Researcher: The target is a DUF1659 domain-containing protein from Clostridium: MITKTVNEVNLNIIYNKGKDDKGKDIIKSQRFKNVNLNLGDDVLYEMGKSLSDLINYGIISIDKEENSVLSKDSE

The starting binder is an antibody Fv, numbered sequentially along each chain: VH: QVQLVQSGAEVKKPGASVKVSCKASGYTSDLAFLHWVRQAPGQGLEWMGYINIFSGRTSYHQNFKDRVTMTRDTSISTAYMELSRLRSDDTAVYYCARFLFFGVSDNSPLIWGQGTTVTVSS VL: DIVMSQSPSSLSASVGDRVTITCKSSQSLYSSSNGKNTLAWYQQKPGKSPKLLIYWASTRASGVPDRFSGSGSGTDFTLTISSLQPEDFATYYCQQGQLLWTFGQGTKLEIK

Backbone model:
């Protein structure tokens, strides 16, 4: 049996910093690492919305990054 | 270790207001949600609402919407719940509970205060 | 609002018994985005604040004895105490949600 174990959750706020001198969008991120693993997505989103208020640029998305270890039970 | 310490017992008359405080000691991150829950004598737990400690934004249960105000002062790690136009059925123990955004508690993702008894009588 | 109904309202049991308490929600608590049910169980002793036992329906909180287990999915959930101990005399509550909370009415467990 393959087991997934969540190791780390990060919240990543993606924003547009404006355009470079060639007119291309400058995309940046602000990552908040190692959030509490017991949080559901509604809690993560509500806090992410609050943290977005600190960013003075156009917000593109609030991303949840989940890192997991996959392991196999003995054969 | 984080602890939530609430203000002392209150005795109030009908029509008055009460303001209960909840101070976080130890770990003091403002990235948290703090809930208020009350329990009338011999009754179950009743959720009143939450405050996002970081932003100050609140969400109140419909039963309390027009009488409750939740605030916080991050400079002293303290949240407040004020209930106005008190009536006898507001007699209860009032609890705060803090849901942490970062870190993992040894025992729980949620930490409770000790409770504050509010008695409303003529 | 989501309504949470517990049964029984009270029960008496002996040390060593297996005890089950059920909780039903008016709506499914399954979150497809998390792959989990947002259901918690609490123990409360007289004069004390609630203590979290189980969250995500079946995950035991740190420091909670192995005899406590949670199960269920969707609308039907169960707390089981596999071998009742004298210190398990308490009232037990289920609770849905993480931001917007609803508690069940409680189940008083008396040990005889």
């Amino acid at each position: 049996m393959i087991t997934k174990t969540v190791n780390e959750v990060n919240l990543n706020i993606i924003y547009n910093k404006g355009k470079d001198d060639k007119g291309k969008d400058i995309i940046k991120s602000q990552r908040f690492k190692n959030v509490n693993l017991n949080l559901g997505d509604d809690v993560l989103y509500e806090m992410g919305k609050s943290l977005s208020d600190l960013i003075n640029y156009g917000i593109i998305s609030i991303d949840k990054e989940e890192n997991s270890v996959l392991s196999k039970d003995s054969e | 270790q984080v602890q939530l310490v609430q203000s002392g017992a209150e005795v109030k008359k009908p029509g008055a207001s009460v303001k209960v405080s909840c101070k976080a000691s130890g770990y003091t991150s403002d990235l948290a949600f703090l809930h208020w829950v009350r329990q009338a004598p011999g009754q179950g737990l009743e959720w009143m609402g939450y405050i996002n400690i970081f932003s100050g934004r609140t969400s109140y249960h419909q039963n309390f919407k027009d009488r409750v105000t939740m605030t916080r002062d991050t400079s002293i790690s303290t949240a407040y719940m004020e209930l106005s136009r008190l009536r006898s059925d507001d007699t209860a123990v009032y609890y705060c509970a803090r849901f942490l955004f970062f870190g993992v508690s040894d025992n729980s993702p949620l930490i409770w205060g000790q409770g504050t008894t509010v008695t409303v009588s003529s | 609002d989501i309504v949470m109904s517990q049964s029984p309202s009270s029960l008496s049991a002996s040390v060593g018994d297996r005890v089950t308490i059920t909780c039903k929600s008016s709506q499914s608590l399954y979150s497809s985005s998390n792959g989990k049910n947002t259901l918690a169980w609490y123990q409360q002793k007289p004069g004390k604040s609630p203590k979290l036992l189980i969250y995500w329906a079946s995950t035991r909180a740190s420091g909670v004895p192995d005899r406590f287990s949670g199960s269920g999915s969707g609308t039907d959930f169960t707390l089981t105490i596999s071998s009742l101990q004298p210190e398990d005399f308490a009232t037990y509550y289920c609770q849905q949600g993480q931001l917007l909370w609803t508690f069940g009415q409680g189940t008083k467990l008396e040990i005889k």

How does it sit?

Modeller: Every structure and binding effect here is a computed prediction, not a measurement. The heavy-chain loops cover a hydrophobic target surface around Leu39, Val43, Met47 and Leu51, and CDR-H3 pairs its backbone with target Asn36. Light-chain residues meet the target's Asn38–Gly40 loop and the helix that follows.

Researcher: Does heavy-chain p.Leu31Ile reduce affinity?

Modeller: No, predicted affinity increases, and this mutant becomes the parent sequence. Either CDR-H1 side chain rests against target Met47 and Leu51. The benefit may be indirect, since contacts appear elsewhere, including a hydrogen bond from light-chain Trp56 to the target's Asn38 backbone.

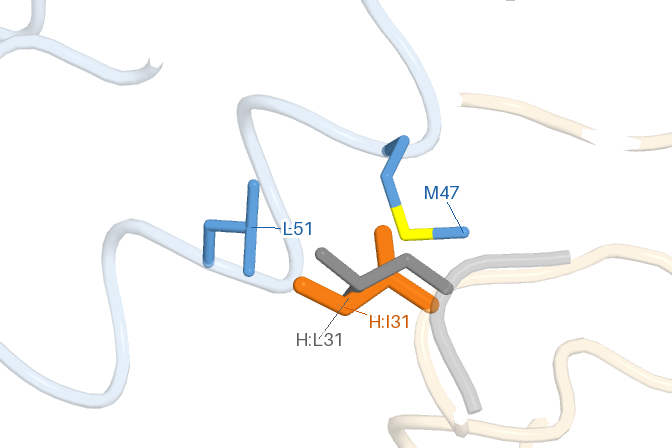
Heavy-chain p.Leu31Ile, with the old side chain gray, the new one orange, and target Met47 and Leu51 blue. In every panel, a dashed line is a polar contact in that particular model; a bond that most other predictions lack is treated as absent in the text.

Researcher: Any binding penalty from light-chain p.Trp56Tyr?

Modeller: Yes, a predicted penalty. In CDR-L2, tyrosine hydrogen-bonds to the target backbone at Gly40 as well as Asn38, but stops packing against Gly40. Light-chain Asn34 also loses target Gly40 and Asp41, so the broader ring may support this whole patch.

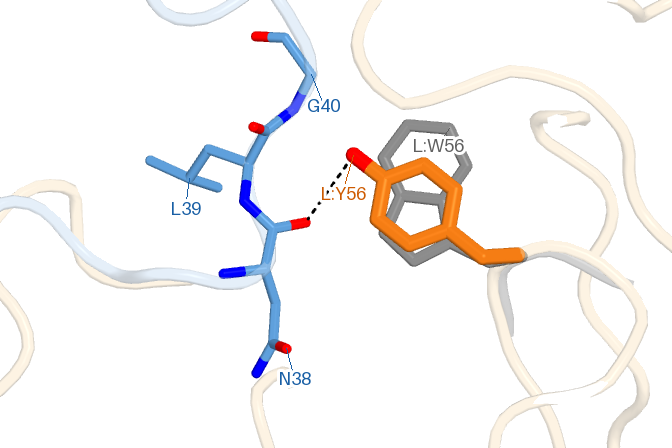
Light-chain p.Trp56Tyr beside target Asn38, Leu39 and Gly40.

Researcher: Would you keep heavy-chain p.Phe101Leu or drop it?

Modeller: Drop it; modelled binding suffers badly. This CDR-H3 residue retains its backbone bond to target Asn36 and still touches Leu39 and Met47, but no longer reaches Leu11, Val35 or Leu44. That probably leaves hydrophobic surface poorly covered.

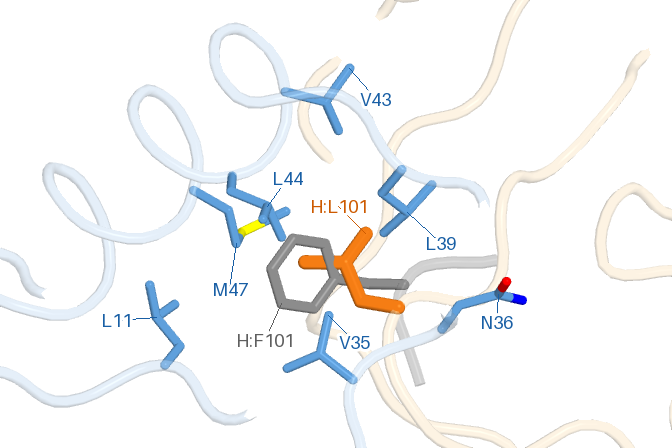
Heavy-chain p.Phe101Leu among target Leu11, Val35, Leu39, Leu44 and Met47.

Researcher: How does heavy-chain p.Phe101Val stack up against the parent sequence?

Modeller: Roughly level in predicted binding, so the parent stays. Valine keeps the same contacts as leucine, but now neighbouring heavy-chain Phe102 reaches target Leu11 and Leu51, which may compensate for the missing ring.

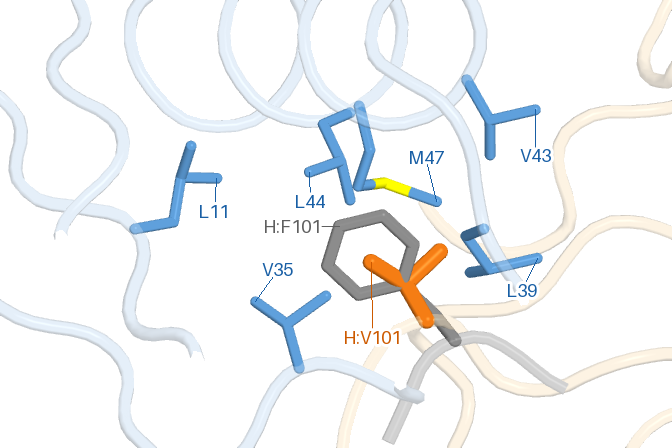
Heavy-chain p.Phe101Val among target Leu11, Val35, Leu39 and Met47.

Researcher: Does light-chain p.Ser33Tyr reduce affinity?

Modeller: Yes, computed affinity decreases. Both CDR-L1 side chains only graze target Asp41, but light-chain Asn34 loses its packing there. The bulky ring may disturb its neighbour while adding nothing itself.

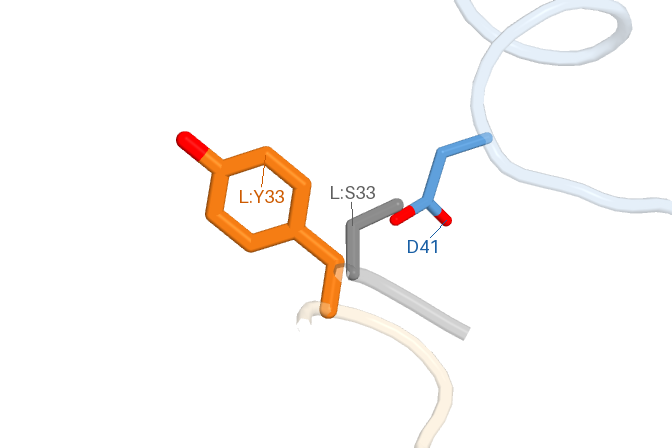
Light-chain p.Ser33Tyr near target Asp41.

Researcher: Any penalty from heavy-chain p.Phe99Tyr and p.Phe101Val together?

Modeller: None; the prediction is a bonus, and both enter the parent sequence. In CDR-H3, Tyr99 holds target Leu39 but loses Val43 in this model, while Val101 again comes with heavy-chain Phe102 reaching target Leu11 and Leu51. Valine alone is neutral, which points to tyrosine or the combination, though the contacts don't explain the gain.

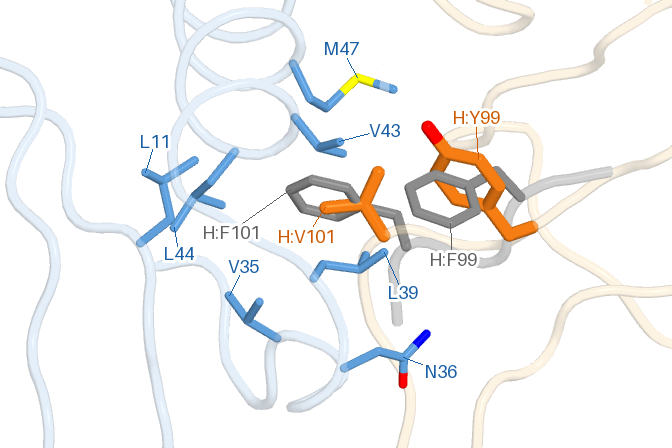
Heavy-chain p.Phe99Tyr and p.Phe101Val with target Asn36, Leu39, Val43 and Met47.

Researcher: Would you keep or drop heavy-chain p.Asp106Gly?

Modeller: Drop it; predicted binding suffers. Neither residue has a lasting target contact, so the interface offers no explanation. Glycine might make CDR-H3 too flexible.

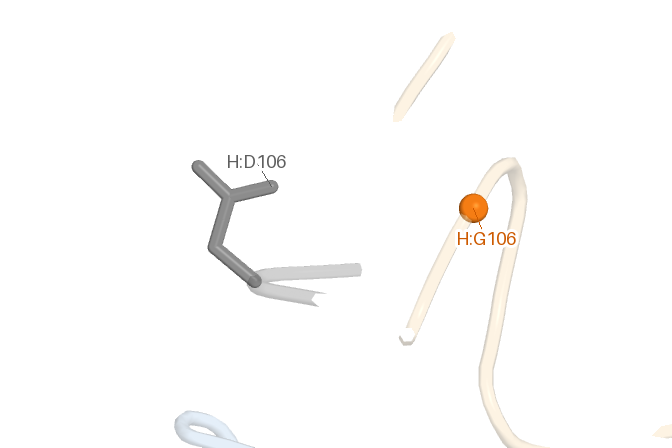
Heavy-chain p.Asp106Gly, with the old binder overlaid on the new pose and no target residue close enough to draw.

Researcher: How does light-chain p.Leu99Thr compare with the parent sequence?

Modeller: Far behind it in modelled binding. The CDR-L3 leucine lies against target Val43 and Glu46, whereas the shorter, polar threonine only brushes Asp42 and Val43. Light-chain Asn34 also loses its hold. New heavy-chain hydrogen bonds to target Glu46 apparently cannot make up the difference.

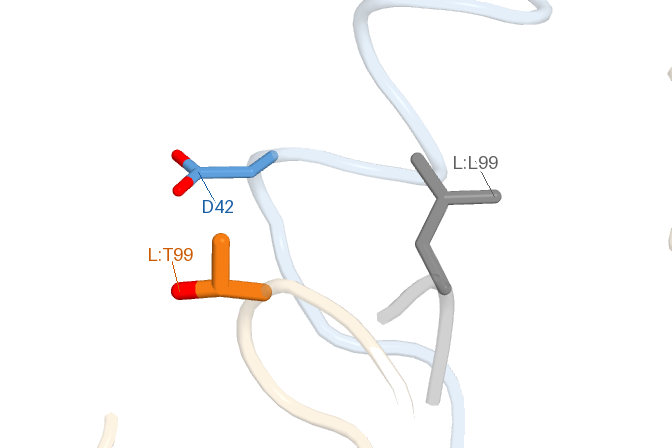
Light-chain p.Leu99Thr near target Asp42, with the old binder overlaid on the new pose.

Researcher: Does heavy-chain p.Phe33Leu lower affinity?

Modeller: Yes, affinity is expected to fall. This CDR-H1 position still touches target Val43, Glu46 and Met47, but heavy-chain Phe54 loses target Met47, and heavy-chain Phe102 loses target Leu11 and Leu51. The ring may help seat the other loops.

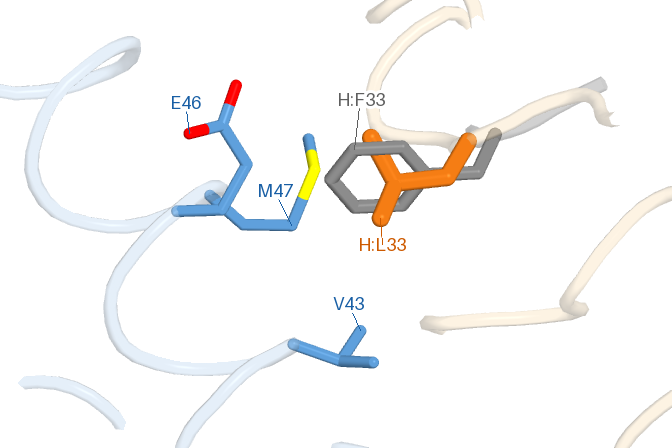
Heavy-chain p.Phe33Leu against target Val43, Glu46 and Met47.

Researcher: Any binding cost to heavy-chain p.Leu100Asp?

Modeller: None; it brings a computed gain and joins the parent sequence. Both CDR-H3 residues make a backbone hydrogen bond to target Asn36. Heavy-chain Phe102 picks up target Lys33, while light-chain Trp56 loses packing against target Asn38. These shifts don't clearly explain the improvement.

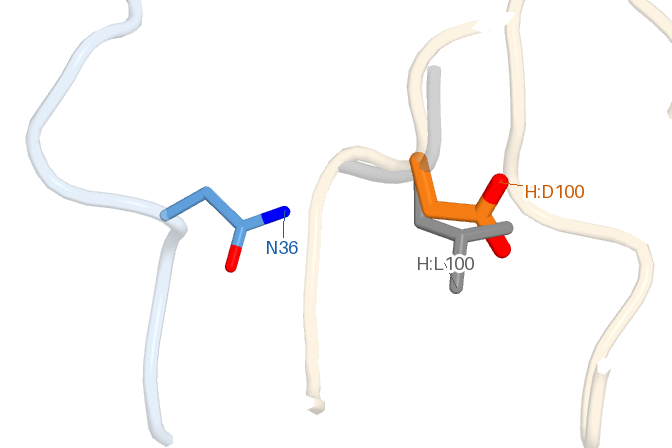
Heavy-chain p.Leu100Asp beside target Asn36.

Researcher: Keep or drop heavy-chain p.Asn52Ile?

Modeller: Either way; predicted binding hardly shifts, so asparagine stays. In CDR-H2, isoleucine trades a hydrogen bond to target Ser50 for packing. Heavy-chain Ser55 supplies a replacement bond, while heavy-chain Arg57 loses its salt bridge to target Glu46. Gains and losses seem to cancel.

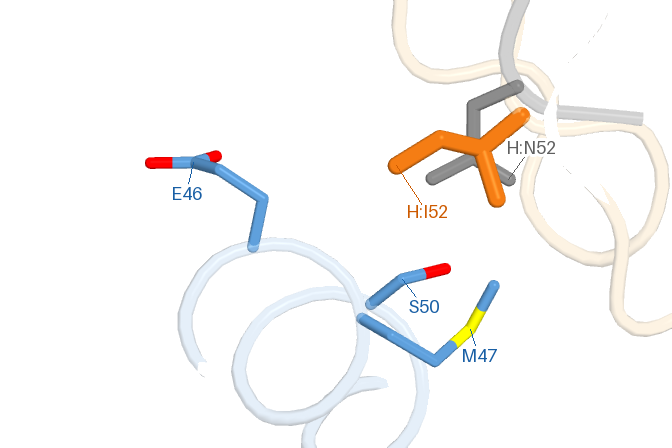
Heavy-chain p.Asn52Ile with target Glu46, Met47 and Ser50.

Researcher: How does the heavy-chain reversion p.Ile31Leu stack up?

Modeller: Roughly level by prediction, and isoleucine stays. Leucine keeps target Met47 but loses Leu51. Isoleucine's earlier advantage may depend on the surrounding sequence.

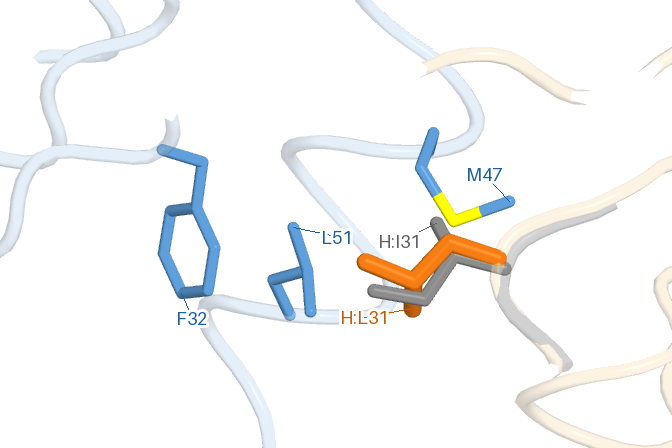
Heavy-chain p.Ile31Leu near target Phe32, Met47 and Leu51.

Researcher: Does heavy-chain p.Phe102Gly reduce affinity?

Modeller: Yes, modelled affinity drops. This CDR-H3 ring spans target Leu11, Phe32, Lys33, Val35 and Leu51, whereas glycine merely skims Asn34. Losing that largely hydrophobic packing is the likely cause.

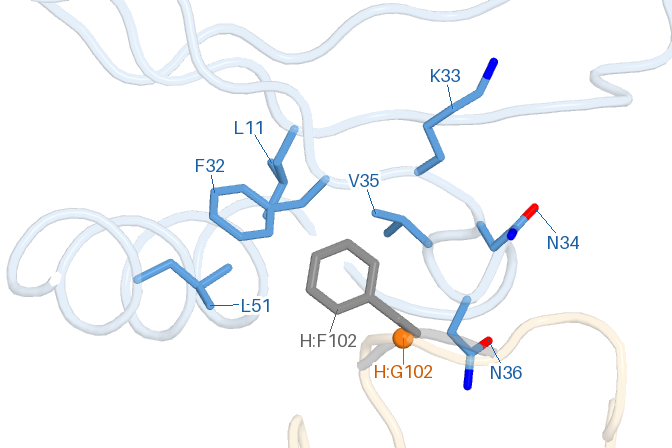
Heavy-chain p.Phe102Gly among target Leu11, Phe32, Lys33, Asn34, Val35 and Leu51.

Researcher: Any penalty from heavy-chain p.Phe54Leu with p.Gly103Leu?

Modeller: None predicted, and no bonus either, so neither is carried forward. In CDR-H2, Leu54 preserves the ring's contacts with target Met47, Ser50, Leu51 and Leu54. In CDR-H3, Leu103 keeps the backbone bond to target Asn34, which needs no side chain, and adds packing against Asn36.

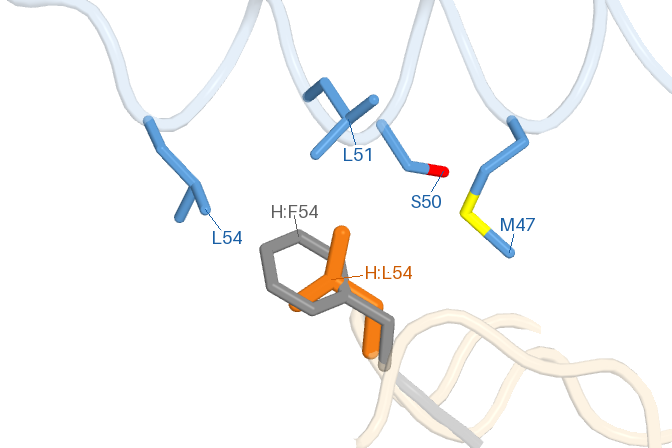
Heavy-chain p.Phe54Leu against target Met47, Ser50, Leu51 and Leu54.

Researcher: Would you keep heavy-chain p.Phe54Leu paired with light-chain p.Gln98Arg?

Modeller: Drop the pair; computed binding suffers. The CDR-L3 glutamine bonds to the target backbone at Asn38 and Gly40 and touches Leu39 and Val43; arginine only rests against Gly40. That makes arginine the likelier cause, but heavy-chain Leu54 also loses target Leu54, and neither mutation appears alone.

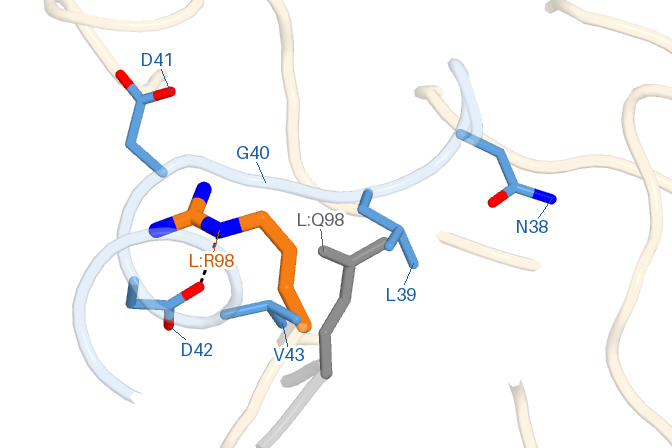
Light-chain p.Gln98Arg along target Asn38 through Val43.

Researcher: Where does light-chain p.Ser33Thr stand against the parent sequence?

Modeller: About level in predicted binding, so serine stays. In this background, either small hydroxyl side chain hydrogen-bonds to target Asp41, which probably makes them interchangeable.

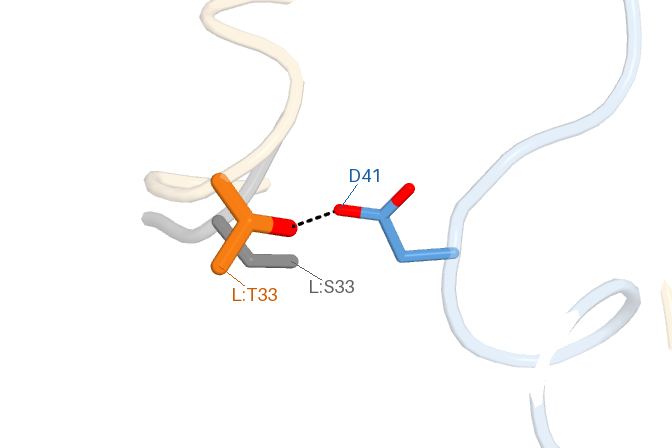
Light-chain p.Ser33Thr beside target Asp41.

Researcher: Does heavy-chain p.Tyr99Asn reduce affinity?

Modeller: Yes, predicted affinity decreases. In the current parent, tyrosine lies against target Leu39 and Val43, while asparagine scarcely reaches Asn38 and Leu39. A short polar side chain seems ill suited to this hydrophobic spot.

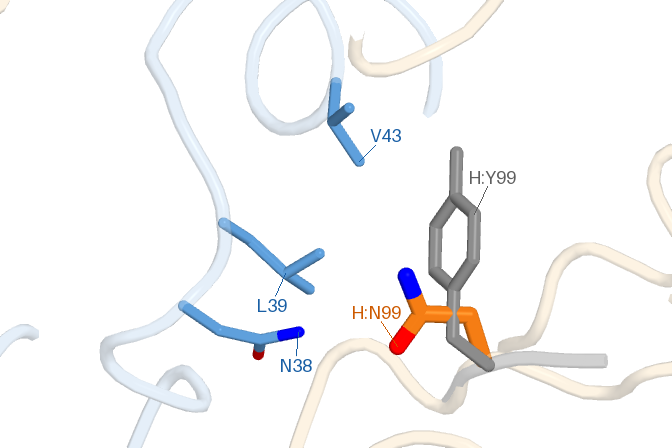
Heavy-chain p.Tyr99Asn with target Asn38, Leu39 and Val43.

Researcher: Which mutant is best overall?

Modeller: The one carrying heavy-chain p.Leu31Ile, p.Phe99Tyr, p.Leu100Asp and p.Phe101Val. It ranks far above the start in predicted binding, with a confidently modelled interface: VH: QVQLVQSGAEVKKPGASVKVSCKASGYTSDIAFLHWVRQAPGQGLEWMGYINIFSGRTSYHQNFKDRVTMTRDTSISTAYMELSRLRSDDTAVYYCARYDVFGVSDNSPLIWGQGTTVTVSS VL: DIVMSQSPSSLSASVGDRVTITCKSSQSLYSSSNGKNTLAWYQQKPGKSPKLLIYWASTRASGVPDRFSGSGSGTDFTLTISSLQPEDFATYYCQQGQLLWTFGQGTKLEIK

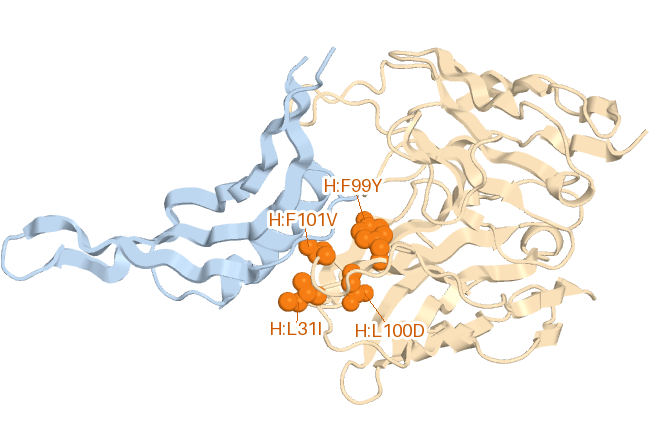
The final complex, with the target pale blue, the binder pale orange and side chains that differ from the start as orange spheres.

Researcher: So what does this target want from a binder?

Modeller: The predictions favor covering its hydrophobic face with aromatic rings at heavy-chain 33, 99 and 102, plus leucine at light-chain 99. Heavy-chain 31 suits isoleucine or leucine. Heavy-chain 101 accepts phenylalanine or valine but not leucine, so size alone is a poor guide. Aspartate is preferred to leucine at heavy-chain 100, within the CDR-H3 stretch that makes backbone bonds to target Asn34 and Asn36.

Around target Asn38 to Asp41, they favor hydrogen bonds from light-chain Asn34, Trp56 and Gln98, with serine or threonine at light-chain 33. They argue against bulk at that last position, a smaller ring at light-chain 56, glycine at heavy-chain 102 or 106, short polar residues at position 99 of either chain, and probably arginine at light-chain 98.